Interviewer: This site on a cytochrome c biogenesis protein from Pseudomonadota mixes exposed aromatic rings with acidic side chains. How does a nanobody cover the rings while satisfying the charged groups beside them?

The target sequence is: MVLIDFWTWDCINCQHTLPHVRDWANKYQSQGLVVIGVHTPEYPWEKPLSSVKNAVNKWQLPYRVVADNNYKIWTAFGNQYWPAHYYFDAKGQLRYTAFGEGDYEKQEQVIQQLLKEARS

The starting nanobody, numbered sequentially along its chain, is: EVQLVESGGGLVQPGGSLRLSCAASDYTSSISAMGWYRQAPGKGREFVAAITHLGTESYADSVKGRFTISRDNSKNTVYLQMNSLRAEDTAVYYCAAYKSGFPLKEYWGQGTQVTVSS

Folding the sequences together gives this model.
């Protein structure tokens, strides 16, 4: 199953959420959770790839992060928020979304459920 | 409409200091960040520093440790303290203000000249 995390490094709501996503990646990646961070800049100074790499190192993100400086991924998802989480099951179907910070217990329950489904 | 008024530019010797200020005419809470760009003759406009309304500061690598950005949230005013100035810092410095969103709304001042020469 896949969690897509739309974020940008100078966003305080994203910064509050990153420790939770990091902990889920560490806890569940051996069970089949794939986390992909999509760094979509809010401001022009968030675009340089070196600044994104520095933020990935600062927050110790253990998952792949891709740069979306042309907004192609953001637009393809129809996303409107930072942060935004999109939860895909093992069949690639979108099963849950979370926009903004918070609601971490329910999001973890969604991860657990979709991983259970992938094993059955 | 946001209007930006820059001040504080001038002529300074290498190693000297200047403090730029930029005041926004719109005091609403809708301005999410303010910052500075600069443009030297024959070059493109480049990022210098920015600060969000929550106080997060960002700097270009070329100015880290020498320039400090600050913001007076009560006045929608941003300051750029420029220390240890070098000849390569010579440029027109533009204030920018941003309203968060998609697309991002950006507003620009008319610029203030900073000249570093002996």

Designer: It needs nonpolar surface and hydrogen bond donors, each in the proper place. All the structures and outcomes here are computed predictions, untested by experiment.

Interviewer: I only have budget for mutants that improve binding. Does S32A qualify?

Designer: It doesn't; predicted binding goes down. The binder's Ser32, in CDR1, hydrogen bonds to the target's Tyr43. Alanine lacks the hydroxyl, and the mutant has no reliable docking arrangement, suggesting that this bond helps seat the loop.

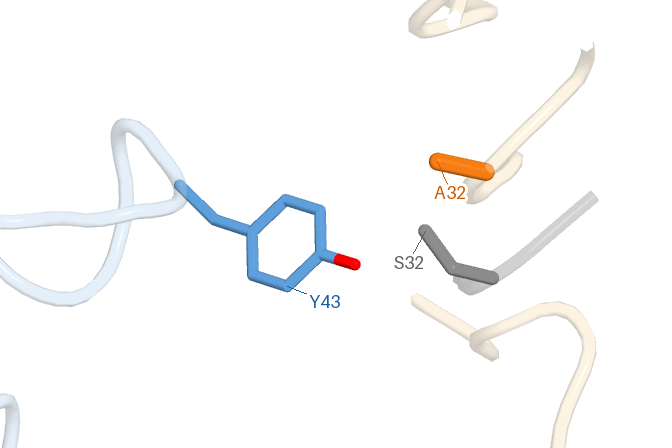
S32A near the target's Tyr43, with the old side chain gray, the new one orange and target residues blue. Each close-up shows one of several predicted models, with close polar atoms joined by dashes; the text goes by what most predictions agree on, which may be fewer bonds.

Interviewer: Does L104V weaken or strengthen binding?

Designer: Neither; the prediction is about steady. Leu104, in CDR3, rests against the target's Tyr43. Valine keeps that contact and adds the target's Glu42, but the binder's Ser100 loses its hydrogen bond to Glu42. These changes may cancel, and leucine stays.

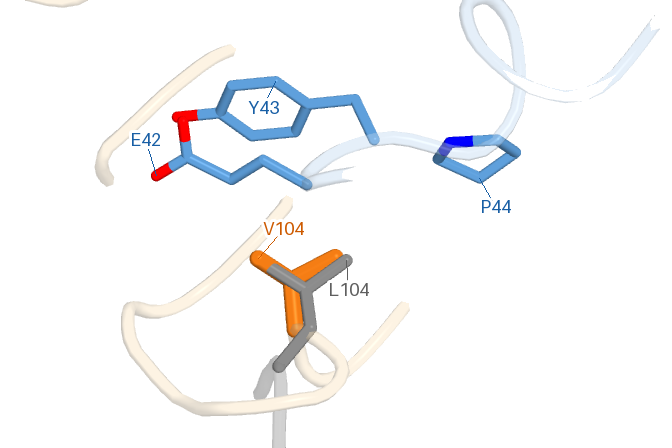
L104V beside the target's Glu42, Tyr43 and Pro44.

Interviewer: Summarise the binding consequence of L54R.

Designer: Essentially unaltered predicted binding. Leu54, in CDR2, leans on the target's Ile12, while arginine finds no lasting partner. The leucine contact seems to contribute little, and the parent sequence stands.

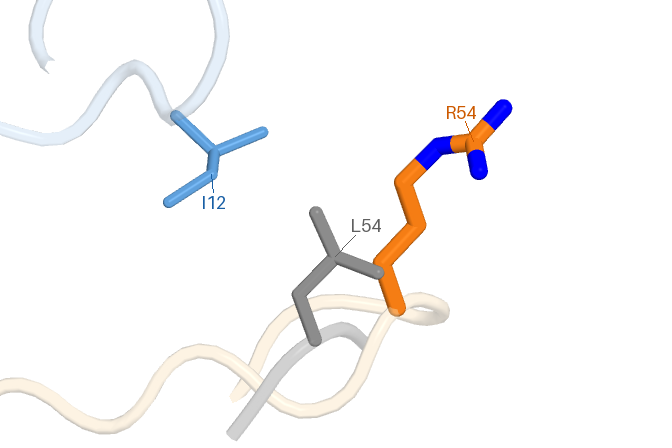
L54R beside the target's Ile12.

Interviewer: Does A33V earn a place in the budget?

Designer: It doesn't; modelled binding falls. Ala33, in CDR1, tucks against the target's Tyr43 and Trp45. With valine the complex has no dependable placement, perhaps because a branched side chain crowds those rings.

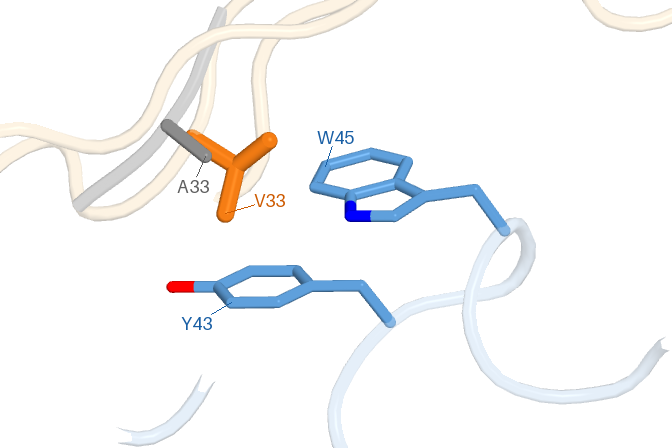
A33V overlaid on the parent sequence's pose, with the target's Tyr43 and Trp45.

Interviewer: Does L54Y+F102Y weaken or strengthen binding?

Designer: It strengthens predicted binding greatly. Tyr54 keeps leucine's contact with the target's Ile12. In CDR3, Phe102 lies against the target's Tyr71 and Trp74, and tyrosine extends that to Trp82. The binder's Leu104 also reaches the target's Glu42. Broader aromatic coverage may help, though neither edit can be credited alone. This becomes the parent sequence.

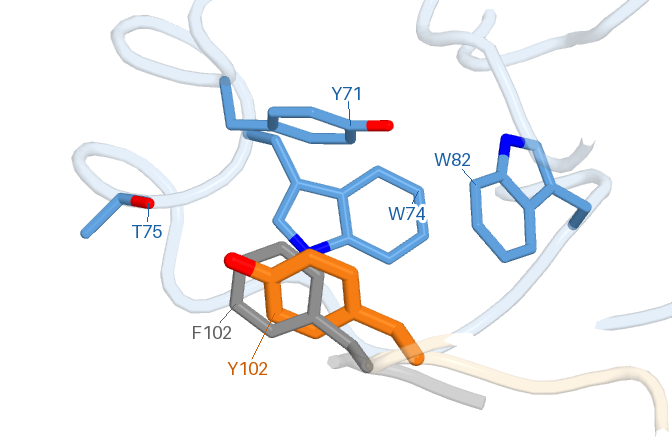
F102Y among the target's Tyr71, Trp74, Thr75 and Trp82.

Interviewer: What is the binding consequence of Y98Q?

Designer: Sharply reduced predicted binding. Tyr98, in CDR3, spans the target's Tyr43, Pro44 and Trp45. Flexible, polar glutamine probably cannot replace that broad, flat surface, and no trustworthy binding pose emerges.

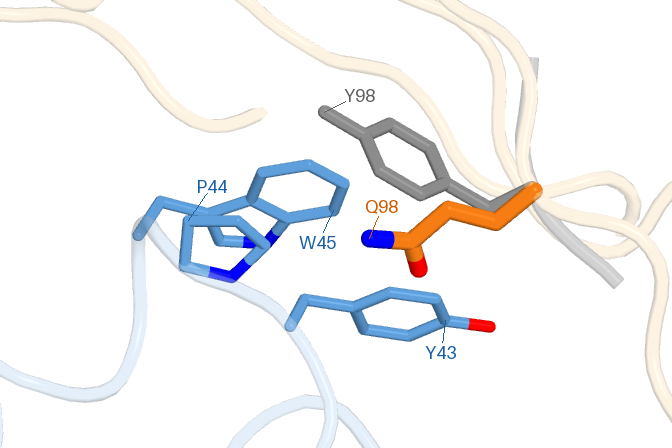
Y98Q overlaid on the parent sequence's pose, with the target's Tyr43, Pro44 and Trp45.

Interviewer: Does S58F qualify as an improvement?

Designer: No; predicted binding drops a long way. Ser58, in CDR2, touches the target's Trp45, and phenylalanine adds Trp9 and Asp10. The extra contacts alone don't explain the loss, but a bulky nonpolar ring may fit poorly beside Asp10's carboxylate.

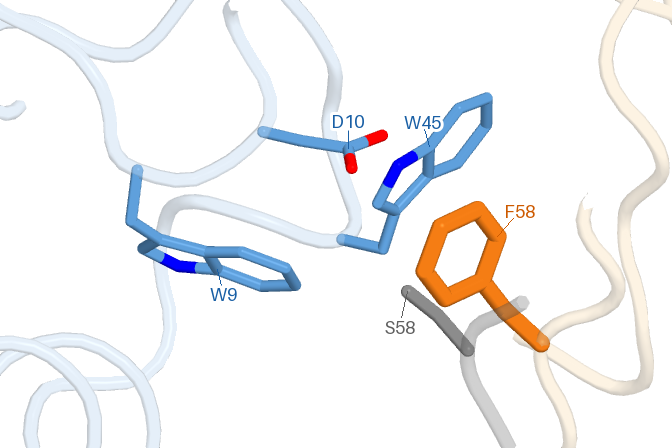
S58F beside the target's Trp9, Asp10 and Trp45.

Interviewer: Does S58T weaken or strengthen binding?

Designer: It strengthens it, by the prediction. Threonine meets the target's Trp45 just as serine does, so no new partner accounts for the gain. Its added methyl may fill the space more snugly while keeping a hydroxyl. Thr58 joins the parent sequence.

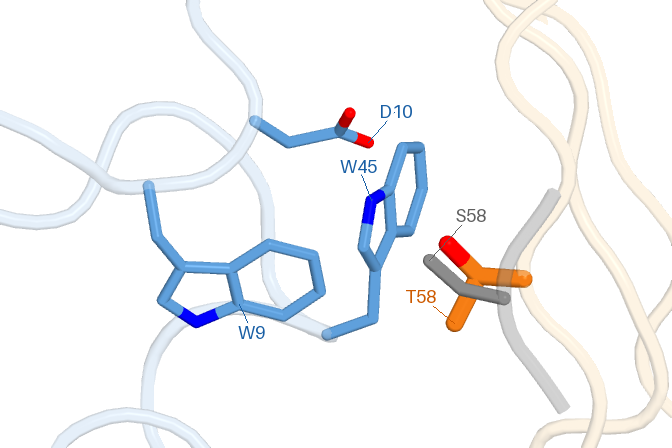
S58T beside the target's Trp9, Asp10 and Trp45.

Interviewer: Summarise what Y102A does to binding.

Designer: Reduced predicted binding. Tyr102 covers the target's Tyr71, Trp74 and Trp82, whereas alanine holds no stable contact. The binder's Thr58 picks up the target's Trp9 and a hydrogen bond to Asp10, and its Leu104 reaches the target's Pro44, but these apparently cannot repay the lost ring.

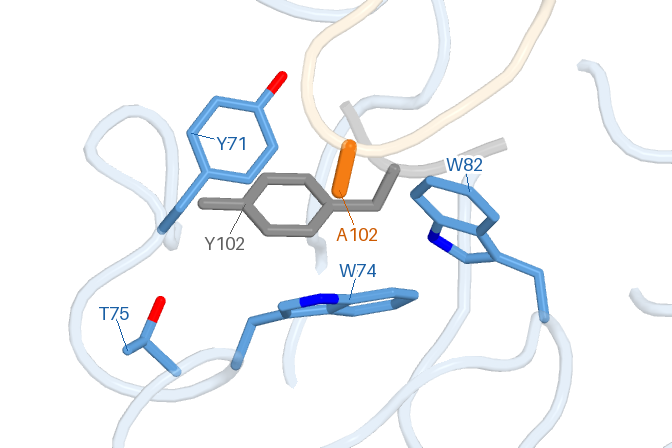
Y102A among the target's Tyr71, Trp74, Thr75 and Trp82.

Interviewer: Is S100K+L104R worth my budget?

Designer: It isn't; computed binding falls steeply. Lys100 gives up serine's hydrogen bond to the target's Glu42 and finds no firm replacement. Arg104 keeps leucine's contacts with the target's Glu42 and Tyr43, adding a salt bridge to Glu42 and a hydrogen bond to its backbone. The binder's Ser32 backbone and Thr58 also gain hydrogen bonds, to the target's Tyr43 and Asp10 respectively. Confining long, charged side chains may cost more than all this returns, but either edit could be responsible.

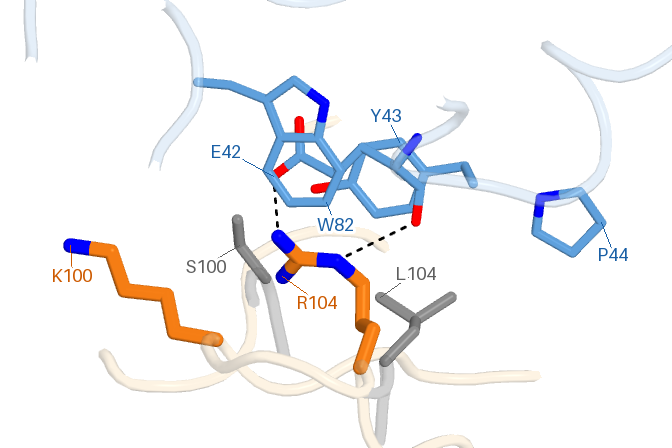
S100K+L104R near the target's Glu42, Tyr43, Pro44 and Trp82.

Interviewer: Does T56S weaken or strengthen binding?

Designer: It is predicted to strengthen it. Thr56, in CDR2, only grazes the target's Asp10, while serine hydrogen bonds to it. Shedding the methyl plausibly frees the hydroxyl to face the acid. The parent sequence now carries Ser56.

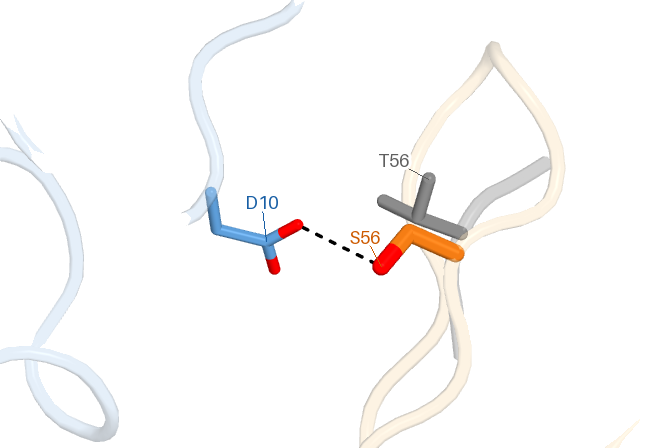
T56S beside the target's Asp10.

Interviewer: Sum up the effect of Y98L.

Designer: Reduced binding is expected. Leucine retains tyrosine's contacts with the target's Tyr43 and Trp45 but misses Pro44. Around it, the binder's Gly101 loses a backbone hydrogen bond to the target's Glu42, and its Tyr102 leaves the target's Trp82. The binder's Leu104 trades Glu42 for Pro44, while its Ser100 settles against Glu42. The ring at 98 may therefore help position CDR3 as a whole.

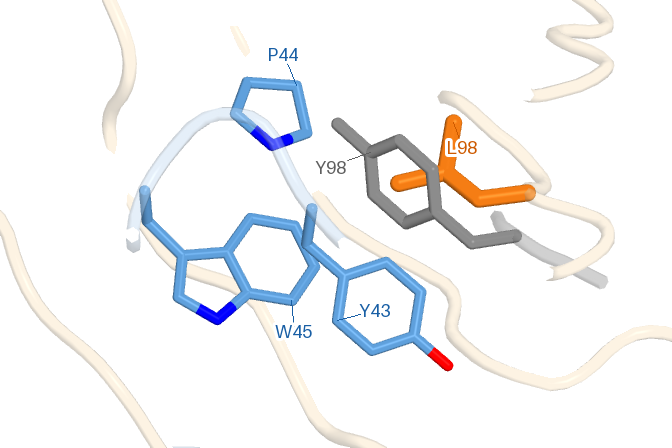
Y98L beside the target's Tyr43, Pro44 and Trp45.

Interviewer: Does Y102N+L104D make the budget?

Designer: No; predicted binding is far lower. Asn102 abandons the target's three rings, and Asp104 leaves the target's Glu42 and Tyr43, merely brushing Tyr71. The binder's Pro103 moves against Tyr71 and Trp82, while its Ser100 loses the bond to Glu42. Lost aromatic packing and repulsion between acids are both plausible causes, and this mutant cannot separate them.

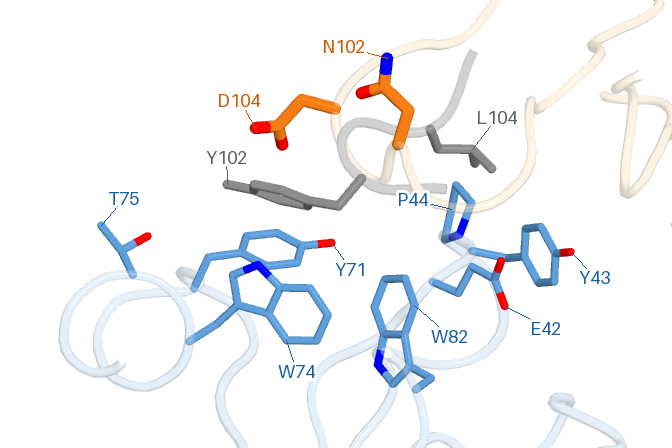
Y102N+L104D near the target's Glu42, Tyr43, Tyr71, Trp74 and Trp82.

Interviewer: Does Y98V weaken or strengthen binding?

Designer: It weakens predicted binding severely, leaving no credible docked arrangement. Valine is nonpolar but probably too short to bridge the target's Tyr43, Pro44 and Trp45 as tyrosine does. That fits leucine, with its longer reach, suffering less.

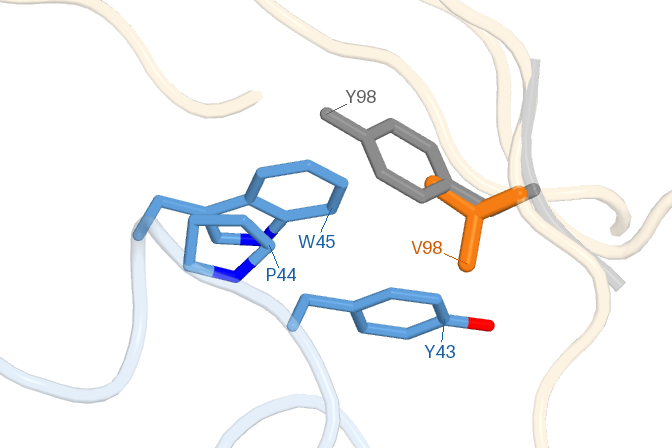
Y98V overlaid on the parent sequence's pose, with the target's Tyr43, Pro44 and Trp45.

Interviewer: Summarise the consequence of A33S+T58S.

Designer: Reduced modelled binding. Ser33 keeps alanine's contacts with the target's Tyr43 and Trp45 and adds a hydrogen bond to Tyr43. Ser58 still touches Trp45, but it reverses an earlier favourable edit. That reversal could explain the decline, so serine's own effect at 33 is unresolved.

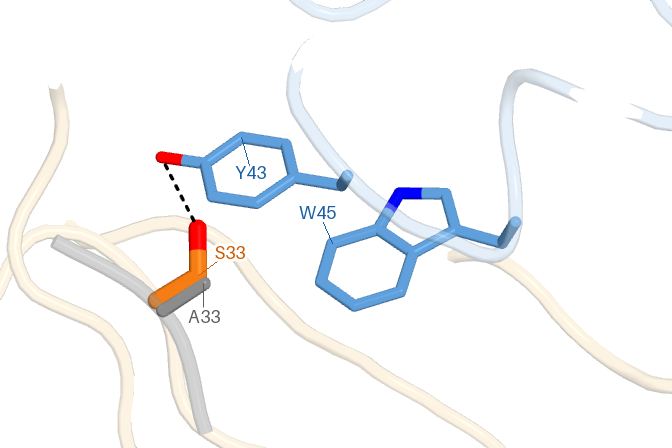
A33S beside the target's Tyr43 and Trp45.

Interviewer: Does Y102N+L104I qualify for the budget?

Designer: It doesn't; predicted binding goes down markedly. Asn102 touches and hydrogen bonds to the target's Trp74 but misses Tyr71 and Trp82. Ile104 keeps the target's Tyr43 but loses Glu42, and the hydrogen bonds from the binder's Ser100 and Gly101 to Glu42 disappear. The missing ring is a likely contributor, given the alanine result at 102, although isoleucine may share the cost.

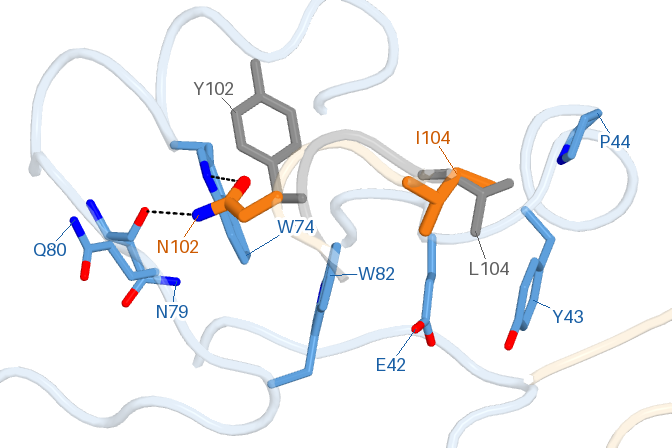
Y102N+L104I near the target's Glu42, Tyr43, Trp74 and Trp82.

Interviewer: Which design comes out best overall?

Designer: The one carrying L54Y+T56S+S58T+F102Y. Its interface is confidently modelled, and its predicted binding is far better than the starting nanobody's.

Its sequence is: EVQLVESGGGLVQPGGSLRLSCAASDYTSSISAMGWYRQAPGKGREFVAAITHYGSETYADSVKGRFTISRDNSKNTVYLQMNSLRAEDTAVYYCAAYKSGYPLKEYWGQGTQVTVSS

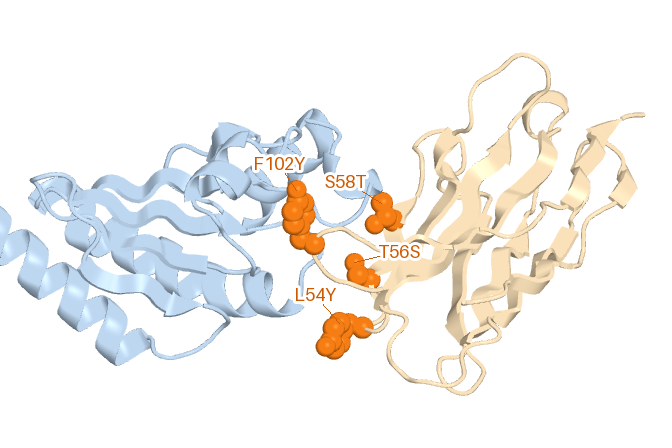
The whole final complex, target pale blue and binder pale orange, with side chains that differ from the start as orange spheres.

Interviewer: So what does this target want from a binder?

Designer: The predictions favour aromatic rings on both of its aromatic patches: the binder's Tyr98 across the target's Tyr43, Pro44 and Trp45, and its Tyr102 against the target's Tyr71, Trp74 and Trp82. Around Trp45 they favour compact Ala33 and Thr58, alongside the binder's unvaried Phe47 and Ala50.

Small hydrogen bonding groups suit the polar partners: the binder's Ser32 for the target's Tyr43, Ser56 for Asp10, and Ser100 with the Gly101 backbone for Glu42. The binder's position 104 accepts leucine or valine, while 54 seems tolerant, with tyrosine retained against the target's Ile12.

The predictions argue against shrinking the rings at 98 or 102, removing the hydroxyl at 32, or placing valine at 33 or phenylalanine at 58. Charges at 100 and 104 appear only in paired edits, but those fare poorly, even when a salt bridge forms.